Side-chain swaps in a minibinder against a Spiroplasma C39 peptidase domain protein

The target was a cysteine peptidase family C39 domain-containing protein from Spiroplasma.

Target sequence: MKYPFVQQEIENDCGLACLAMIYRFYFKKKLLINDIKKDIFLTKLGINLLELKQLASNYNLLLKSYNINFDKLKSLIIVKPLIIQIYNANVGFHFVVIYKKKKNKWLVANPEDIELSWKNIEDFAKIFTNVVISTNIINKFFITNKKKMNKIKNFSPFLIPNYLYYSLIIIINNLFLWNGNPF

Starting binder sequence: DPELRIDFLDLYNYLKEVVRKAKETDDRRIQKQYVADGVIILGNIYSVLAELAPEEVERFVGYIQELEKGAAEGRAIEALEKIVAFAKEVLNQ

Predicted structure:
Amino acid sequence: MKYPFVQQEIENDCGLACLAMIYRFYFKKKLLINDIKKDIFLTKLGINLLELKQLASNYNLLLKSYNINFDKLKSLIIVKPLIIQIYNANVGFHFVVIYKKKKNKWLVANPEDIELSWKNIEDFAKIFTNVVISTNIINKFFITNKKKMNKIKNFSPFLIPNYLYYSLIIIINNLFLWNGNPF
Amino acid sequence: DPELRIDFLDLYNYLKEVVRKAKETDDRRIQKQYVADGVIILGNIYSVLAELAPEEVERFVGYIQELEKGAAEGRAIEALEKIVAFAKEVLNQ
């Protein structure tokens, strides 16, 4: 089975690169990061779990998040690609794809790298956040139970009450129109 | 729902990180960008909170109103810190 690799294009789109890799893995078709970016506004820290799962559903991918410790992660038999979340204070939050396990190594697609590589599993022990994301194809019969799957935006009146949406807009406007120190 | 709680924890960690980054810099332009990112995350927090702990939504809206006032008065980071603390309280329930 072919293991796709997609390099991130900027510091904060690693989750989109992971999504593109998972899409190529299941559907054998290209998905460009720039096309995915049309459906989301990326903060400087990049995509969070909620956004990643909602965004994936637009591409017929089912992502589910689990909180498991590193010992449990090490023991998993990897049949379908996994996404794991990692963190350190220098880089911040980051996502990588794990395709396969062989002995003490994982075949890792890290969007910051230039290619797939076999990495020592133990190198992840200190940076793993306990978040694992399973991947699968969405069965169309399950999509009808989800509300608001048409478009995913962090700042959408379809996802929050109108009064809250306008309050958040006012707050953002005040941050950029303030002549003093707004902080 | 365990998945909702994981989503909320992740959003709490992202908001906490936004505040940390905003406080680390003296560059006002960068501070504004991080604070604005924090505000954007609040929409996601509402979406999860409304399902996870609907009884806490009224309190959350109250903190948003404080943030609106704080942003107009130059105290946006302080107001965001209160929201981070609120999110931590919800997680501890």

All structures and binding effects described here came from computation, not measurement.

The first variant carried p.Val18Ala in binder helix 1, where valine rested against target Leu45. Once this swap was in the sequence, predicted affinity was far lower. No reliable bound arrangement emerged, so lost packing in this background was only a possible cause. The starting design remained the current lead.

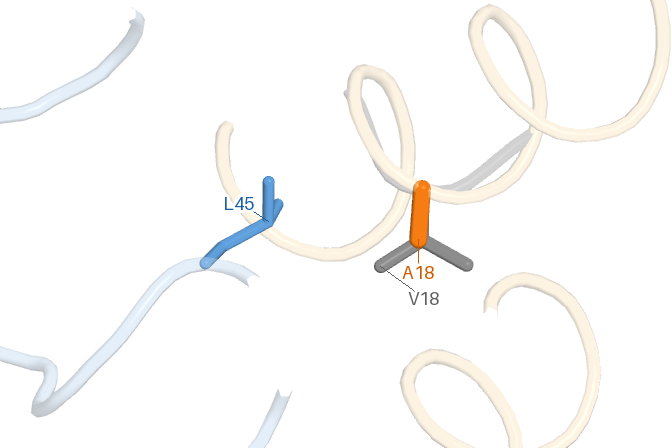
Swap p.Val18Ala laid onto the earlier design's pose beside target Leu45, with the old side chain gray, the new one orange and target residues blue. Each close-up shows one of several predicted models, with close polar atoms joined by dashes; only those that persist from model to model count as bonds in the text.

In helix 2, p.Lys32Arg replaced a lysine lying against target Leu175, Phe176 and Pro182. The prediction classed it as affinity-neutral, and it was not kept. Arginine still touched the first two, traded target Pro182 for Phe183, and hydrogen-bonded to the target's Leu175 backbone. Either long, positive side chain apparently suited this spot.

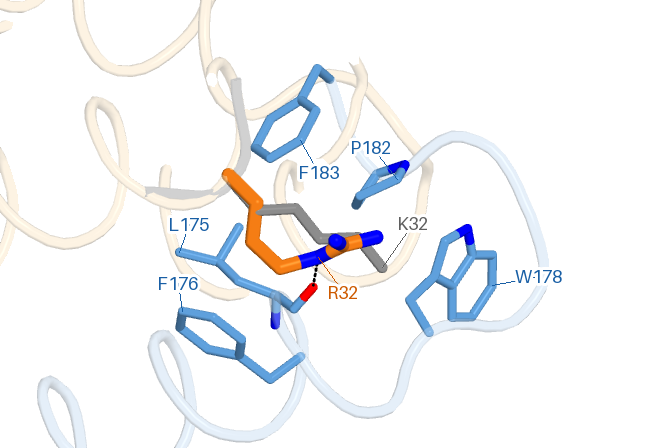
Swap p.Lys32Arg with target Leu175, Phe176, Pro182 and Phe183.

Next came p.Val18Ile with p.Asp37Phe. The valine touched target Leu45, while the helix 2 aspartate met target Thr43 and hydrogen-bonded to the Lys44 backbone. When both were introduced, modelled binding weakened greatly, and the pair was dropped. The binder could not be placed with confidence. Phenylalanine's side chain cannot make that hydrogen bond, though either swap could have been responsible.

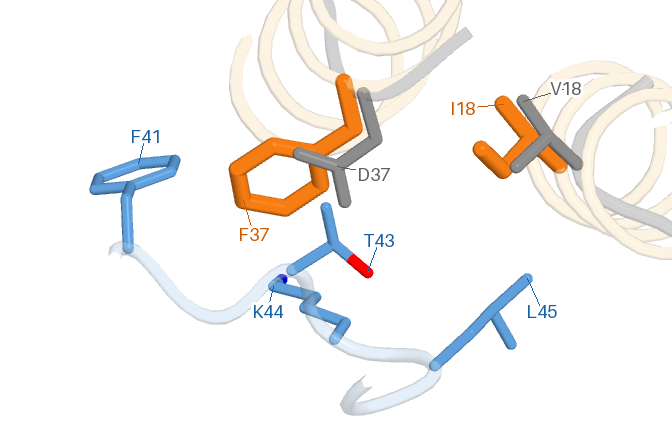
Swaps p.Asp37Phe and p.Val18Ile with target Phe41, Thr43, Lys44 and Leu45.

Another variant paired p.Asp10Asn with p.Gln33Glu. The helix 1 aspartate hydrogen-bonded to target Gln85 and the Leu49 backbone, and the helix 2 glutamine only grazed target Lys44. This pair was a predicted winner for binding and became the current lead. Asparagine preserved both bonds, while glutamate formed a salt bridge with target Lys44. Elsewhere, binder Tyr14 gained a hydrogen bond to target Gln85 and binder Asn44 lost one to target Asn48, among other shifts. The new charge pair offered a plausible explanation, but neither swap was tested alone.

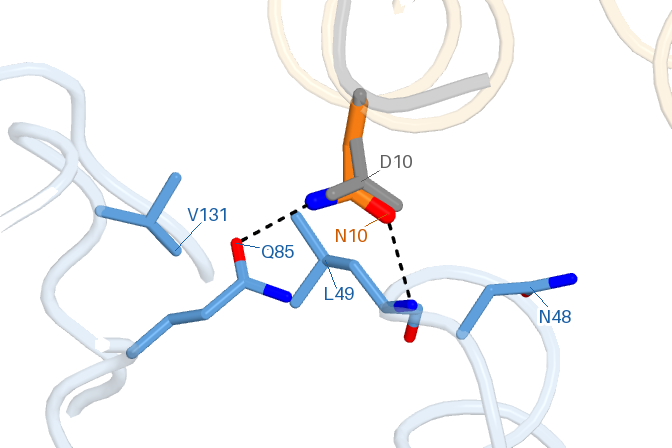
Swap p.Asp10Asn with target Asn48, Leu49, Gln85 and Val131.

The swaps p.Tyr14Val and p.Ala71His followed. The helix 1 tyrosine nestled among target Leu45, Ile47, Asn48 and Phe93, hydrogen-bonding to Gln85 and the Ile47 backbone. The helix 3 alanine skimmed the target around Ile171 and Leu175. With both in place, expected affinity was far lower, and neither was retained. There was no trustworthy model of the complex. Valine lacks tyrosine's reach and hydroxyl, and histidine may have crowded its surroundings.

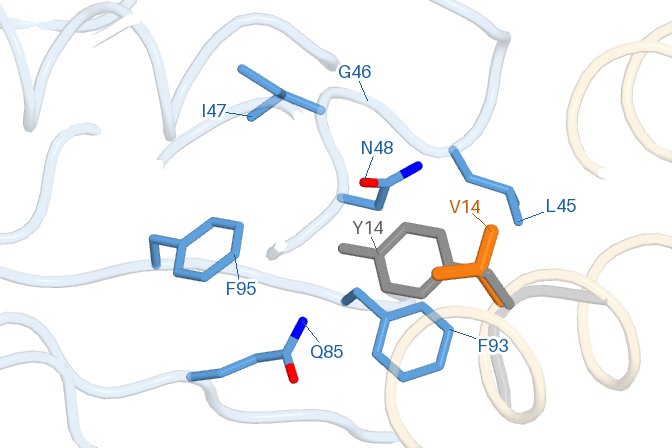
Swap p.Tyr14Val laid onto the earlier design's pose, with target Leu45, Ile47, Gln85 and Phe93.

The same tyrosine changed in p.Tyr14His, alongside p.Tyr46Arg, which replaced a helix 2 ring lying on target Ile160, Pro161 and Leu164. The computed classification was strongly affinity-reducing, so the current lead stood. Histidine touched only target Asn48 and Phe93 and made neither hydrogen bond, while arginine lost target Ile160. A smaller ring at one site and a charge on a hydrophobic patch at the other could each have hurt.

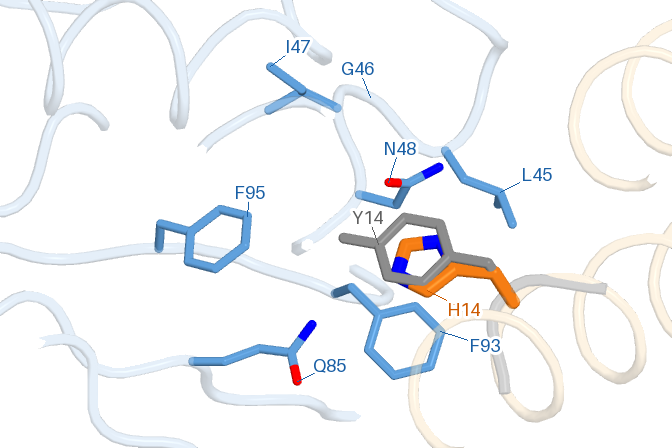
Swap p.Tyr14His with target Ile47, Asn48, Gln85 and Phe93.

Early in helix 1, p.Ile6Leu altered a residue that contacted target Ser65, Tyr66 and Asn67. When it was introduced, predicted binding improved, and the variant became the current lead. Leucine held those contacts and added target Leu49, although binder Asp7 lost a hydrogen bond to target Ser65. Branching farther from the backbone probably let a side chain of the same size fit better.

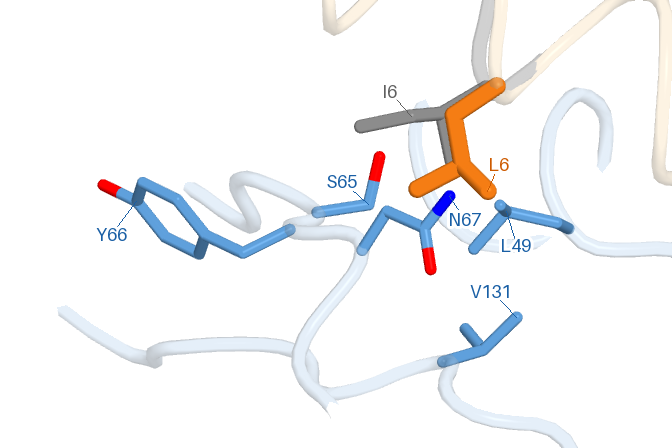
Swap p.Ile6Leu with target Leu49, Ser65, Tyr66 and Asn67.

Then p.Leu6Arg and p.Tyr14Ala replaced both that leucine and the tyrosine bonded to target Ile47 and Gln85. The pair was a heavy loser for predicted binding and was discarded. The model gave no dependable placement. Removing the ring, putting a charge beside target Leu49, or both may have been the cause.

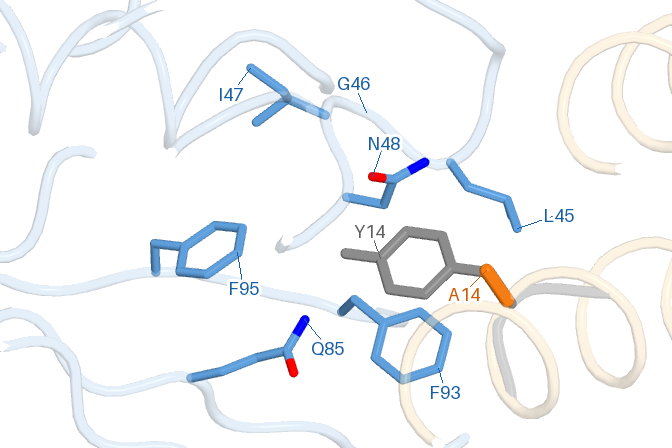
Swap p.Tyr14Ala laid onto the earlier design's pose, with target Leu45, Ile47, Gln85 and Phe93.

A further variant combined p.Leu6Phe, at the contact with target Leu49 and Ser65 through Asn67, and p.Asp37Arg, at the contact with target Thr43 and Lys44. Once these were in, computed affinity fell sharply, and the current lead was unchanged. Phenylalanine reached target Val131 but left Leu49 and Ser65, and arginine touched only target Leu45. Binder Asn10 and Tyr14 also lost their hydrogen bonds to the target backbone. The ring may have displaced helix 1, and arginine may have been repelled by target Lys44.

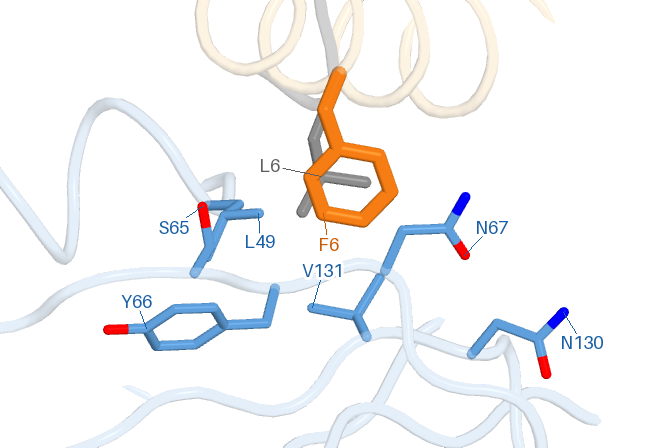
Swap p.Leu6Phe with target Leu49, Tyr66, Asn67 and Val131.

The swaps p.Val18Trp and p.Ala36Glu changed the valine on target Leu45 and a helix 2 alanine on target Phe176. The prediction classed the variant as severely affinity-reducing, and it was set aside. Tryptophan added target Thr43 and glutamate added target Leu175, so the contacts did not explain the decline. Placing a charge against hydrophobic side chains was one possible cost.

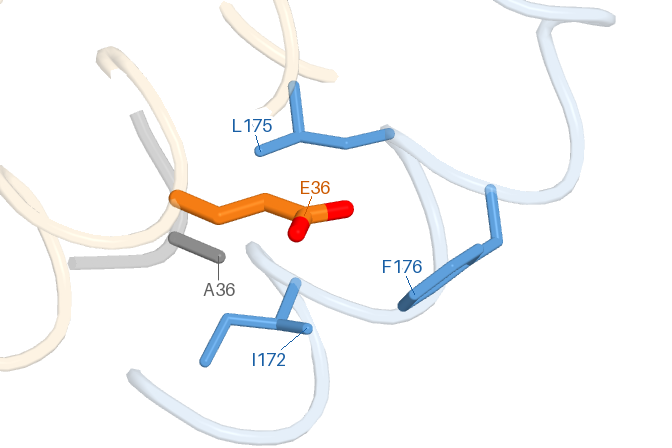
Swap p.Ala36Glu with target Ile172, Leu175 and Phe176.

Next, p.Glu3Asn accompanied p.Val35Tyr. The helix 1 glutamate formed a salt bridge with target Lys53 and hydrogen bonds with Ser65, while the helix 2 valine touched target Leu175. When both were introduced, modelled binding weakened, and neither was kept. Asparagine retained only the bond to the target's Ser65 side chain, and tyrosine added target Phe183. Losing the salt bridge may have outweighed the extra packing.

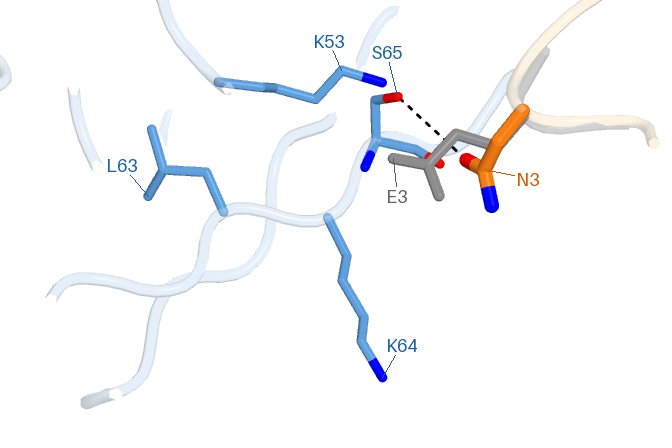
Swap p.Glu3Asn with target Lys53 and Ser65.

On its own, p.Tyr46Phe removed the hydroxyl from the ring facing target Ile160, Pro161 and Leu164. It was neutral for predicted binding and was not adopted. Phenylalanine made the same contacts, suggesting that the hydroxyl contributed little.

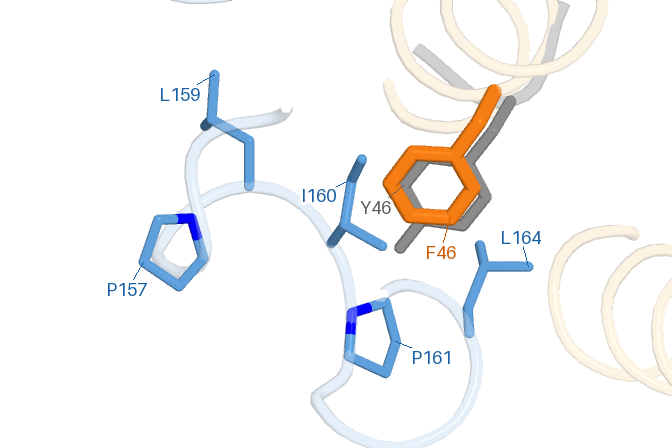
Swap p.Tyr46Phe with target Ile160, Pro161 and Leu164.

Another variant joined p.Glu17Leu to p.Asp37Thr. The helix 1 glutamate lay against target Leu45, Tyr87 and Phe93 and hydrogen-bonded to Tyr87, while the aspartate engaged target Thr43 and Lys44. With these in the sequence, expected affinity was lower, and the current lead stayed. Leucine lost target Tyr87. Threonine preserved the backbone bond and added target Leu45, but binder Glu33 no longer packed against target Lys44. Either loss could have mattered.

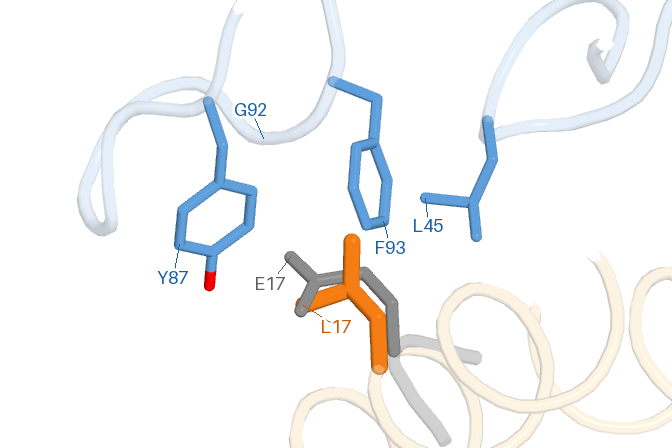
Swap p.Glu17Leu with target Leu45, Tyr87 and Phe93.

The swap p.Val35Leu lengthened the side chain touching target Leu175. Its computed classification was affinity-neutral, and valine was retained. Leucine met the same partner, and gains and losses elsewhere seemed to cancel.

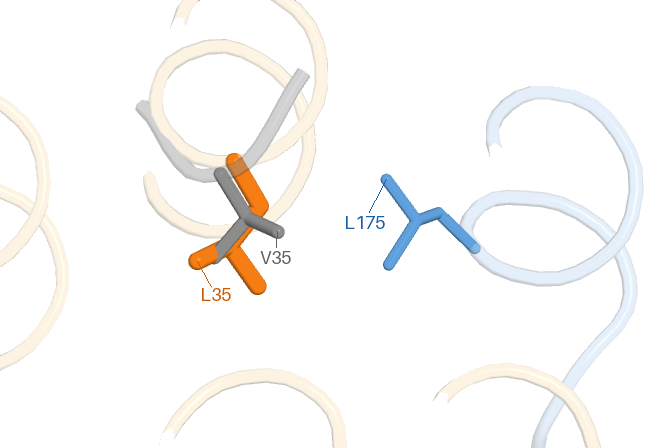
Swap p.Val35Leu with target Leu175.

In helix 1, p.Val18Ala was combined with p.Lys21Arg. The valine rested on target Leu45, and the lysine only brushed target Ala89. When both were introduced, predicted binding improved, and this variant became the current lead. Alanine scarcely reached target Leu45, but arginine now lay against it, and binder Lys32, Leu42 and Gly74 gained contacts. Arginine's long stem may have covered the surface that alanine vacated. That would fit the poor prediction for p.Val18Ala alone, although that earlier variant also lacked the other retained swaps.

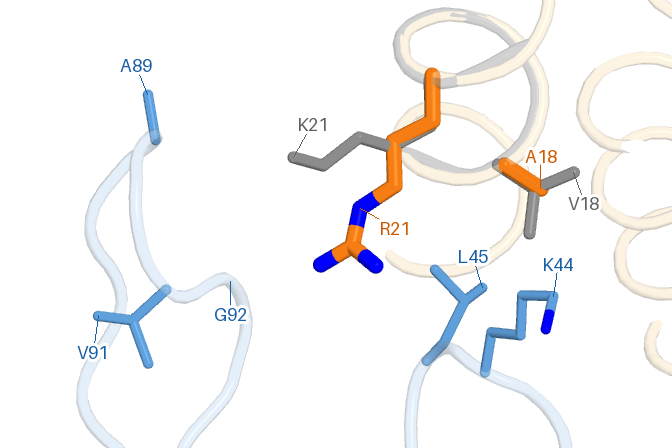
Swaps p.Lys21Arg and p.Val18Ala with target Lys44, Leu45 and Ala89.

The best design overall carried p.Ile6Leu, p.Asp10Asn, p.Val18Ala, p.Lys21Arg and p.Gln33Glu, and was predicted to bind far better than the start.

Final binder sequence: DPELRLDFLNLYNYLKEAVRRAKETDDRRIQKEYVADGVIILGNIYSVLAELAPEEVERFVGYIQELEKGAAEGRAIEALEKIVAFAKEVLNQ

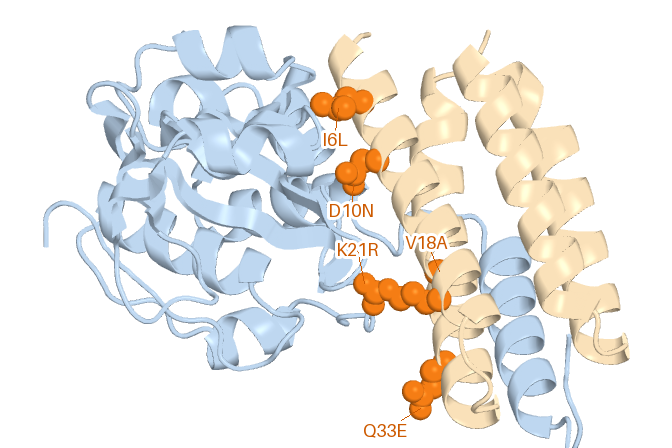
The whole final complex, with the target pale blue, the binder pale orange and side chains that differ from the start as orange spheres.

Along binder helix 1, the predictions favored leucine at position 6 against target Leu49, and tyrosine at 14 for both packing and hydrogen bonds. They also favored glutamates at 3 and 17, facing target Lys53 and Tyr87, and a hydrogen-bonding side chain at 10. Target Leu45 was best served by binder Arg21 paired with Ala18.

On binder helix 2, the predictions favored acidic residues at 33 and 37 near target Lys44. Facing the target's hydrophobic stretch, they accepted lysine or arginine at 32, valine or leucine at 35, alanine at 36, and tyrosine or phenylalanine at 46. Changes to avoid, inferred mostly from paired swaps, included shrinking binder Tyr14, putting phenylalanine or arginine at 6 or 37, adding charge at 36 or 46, and changing position 18 without Arg21.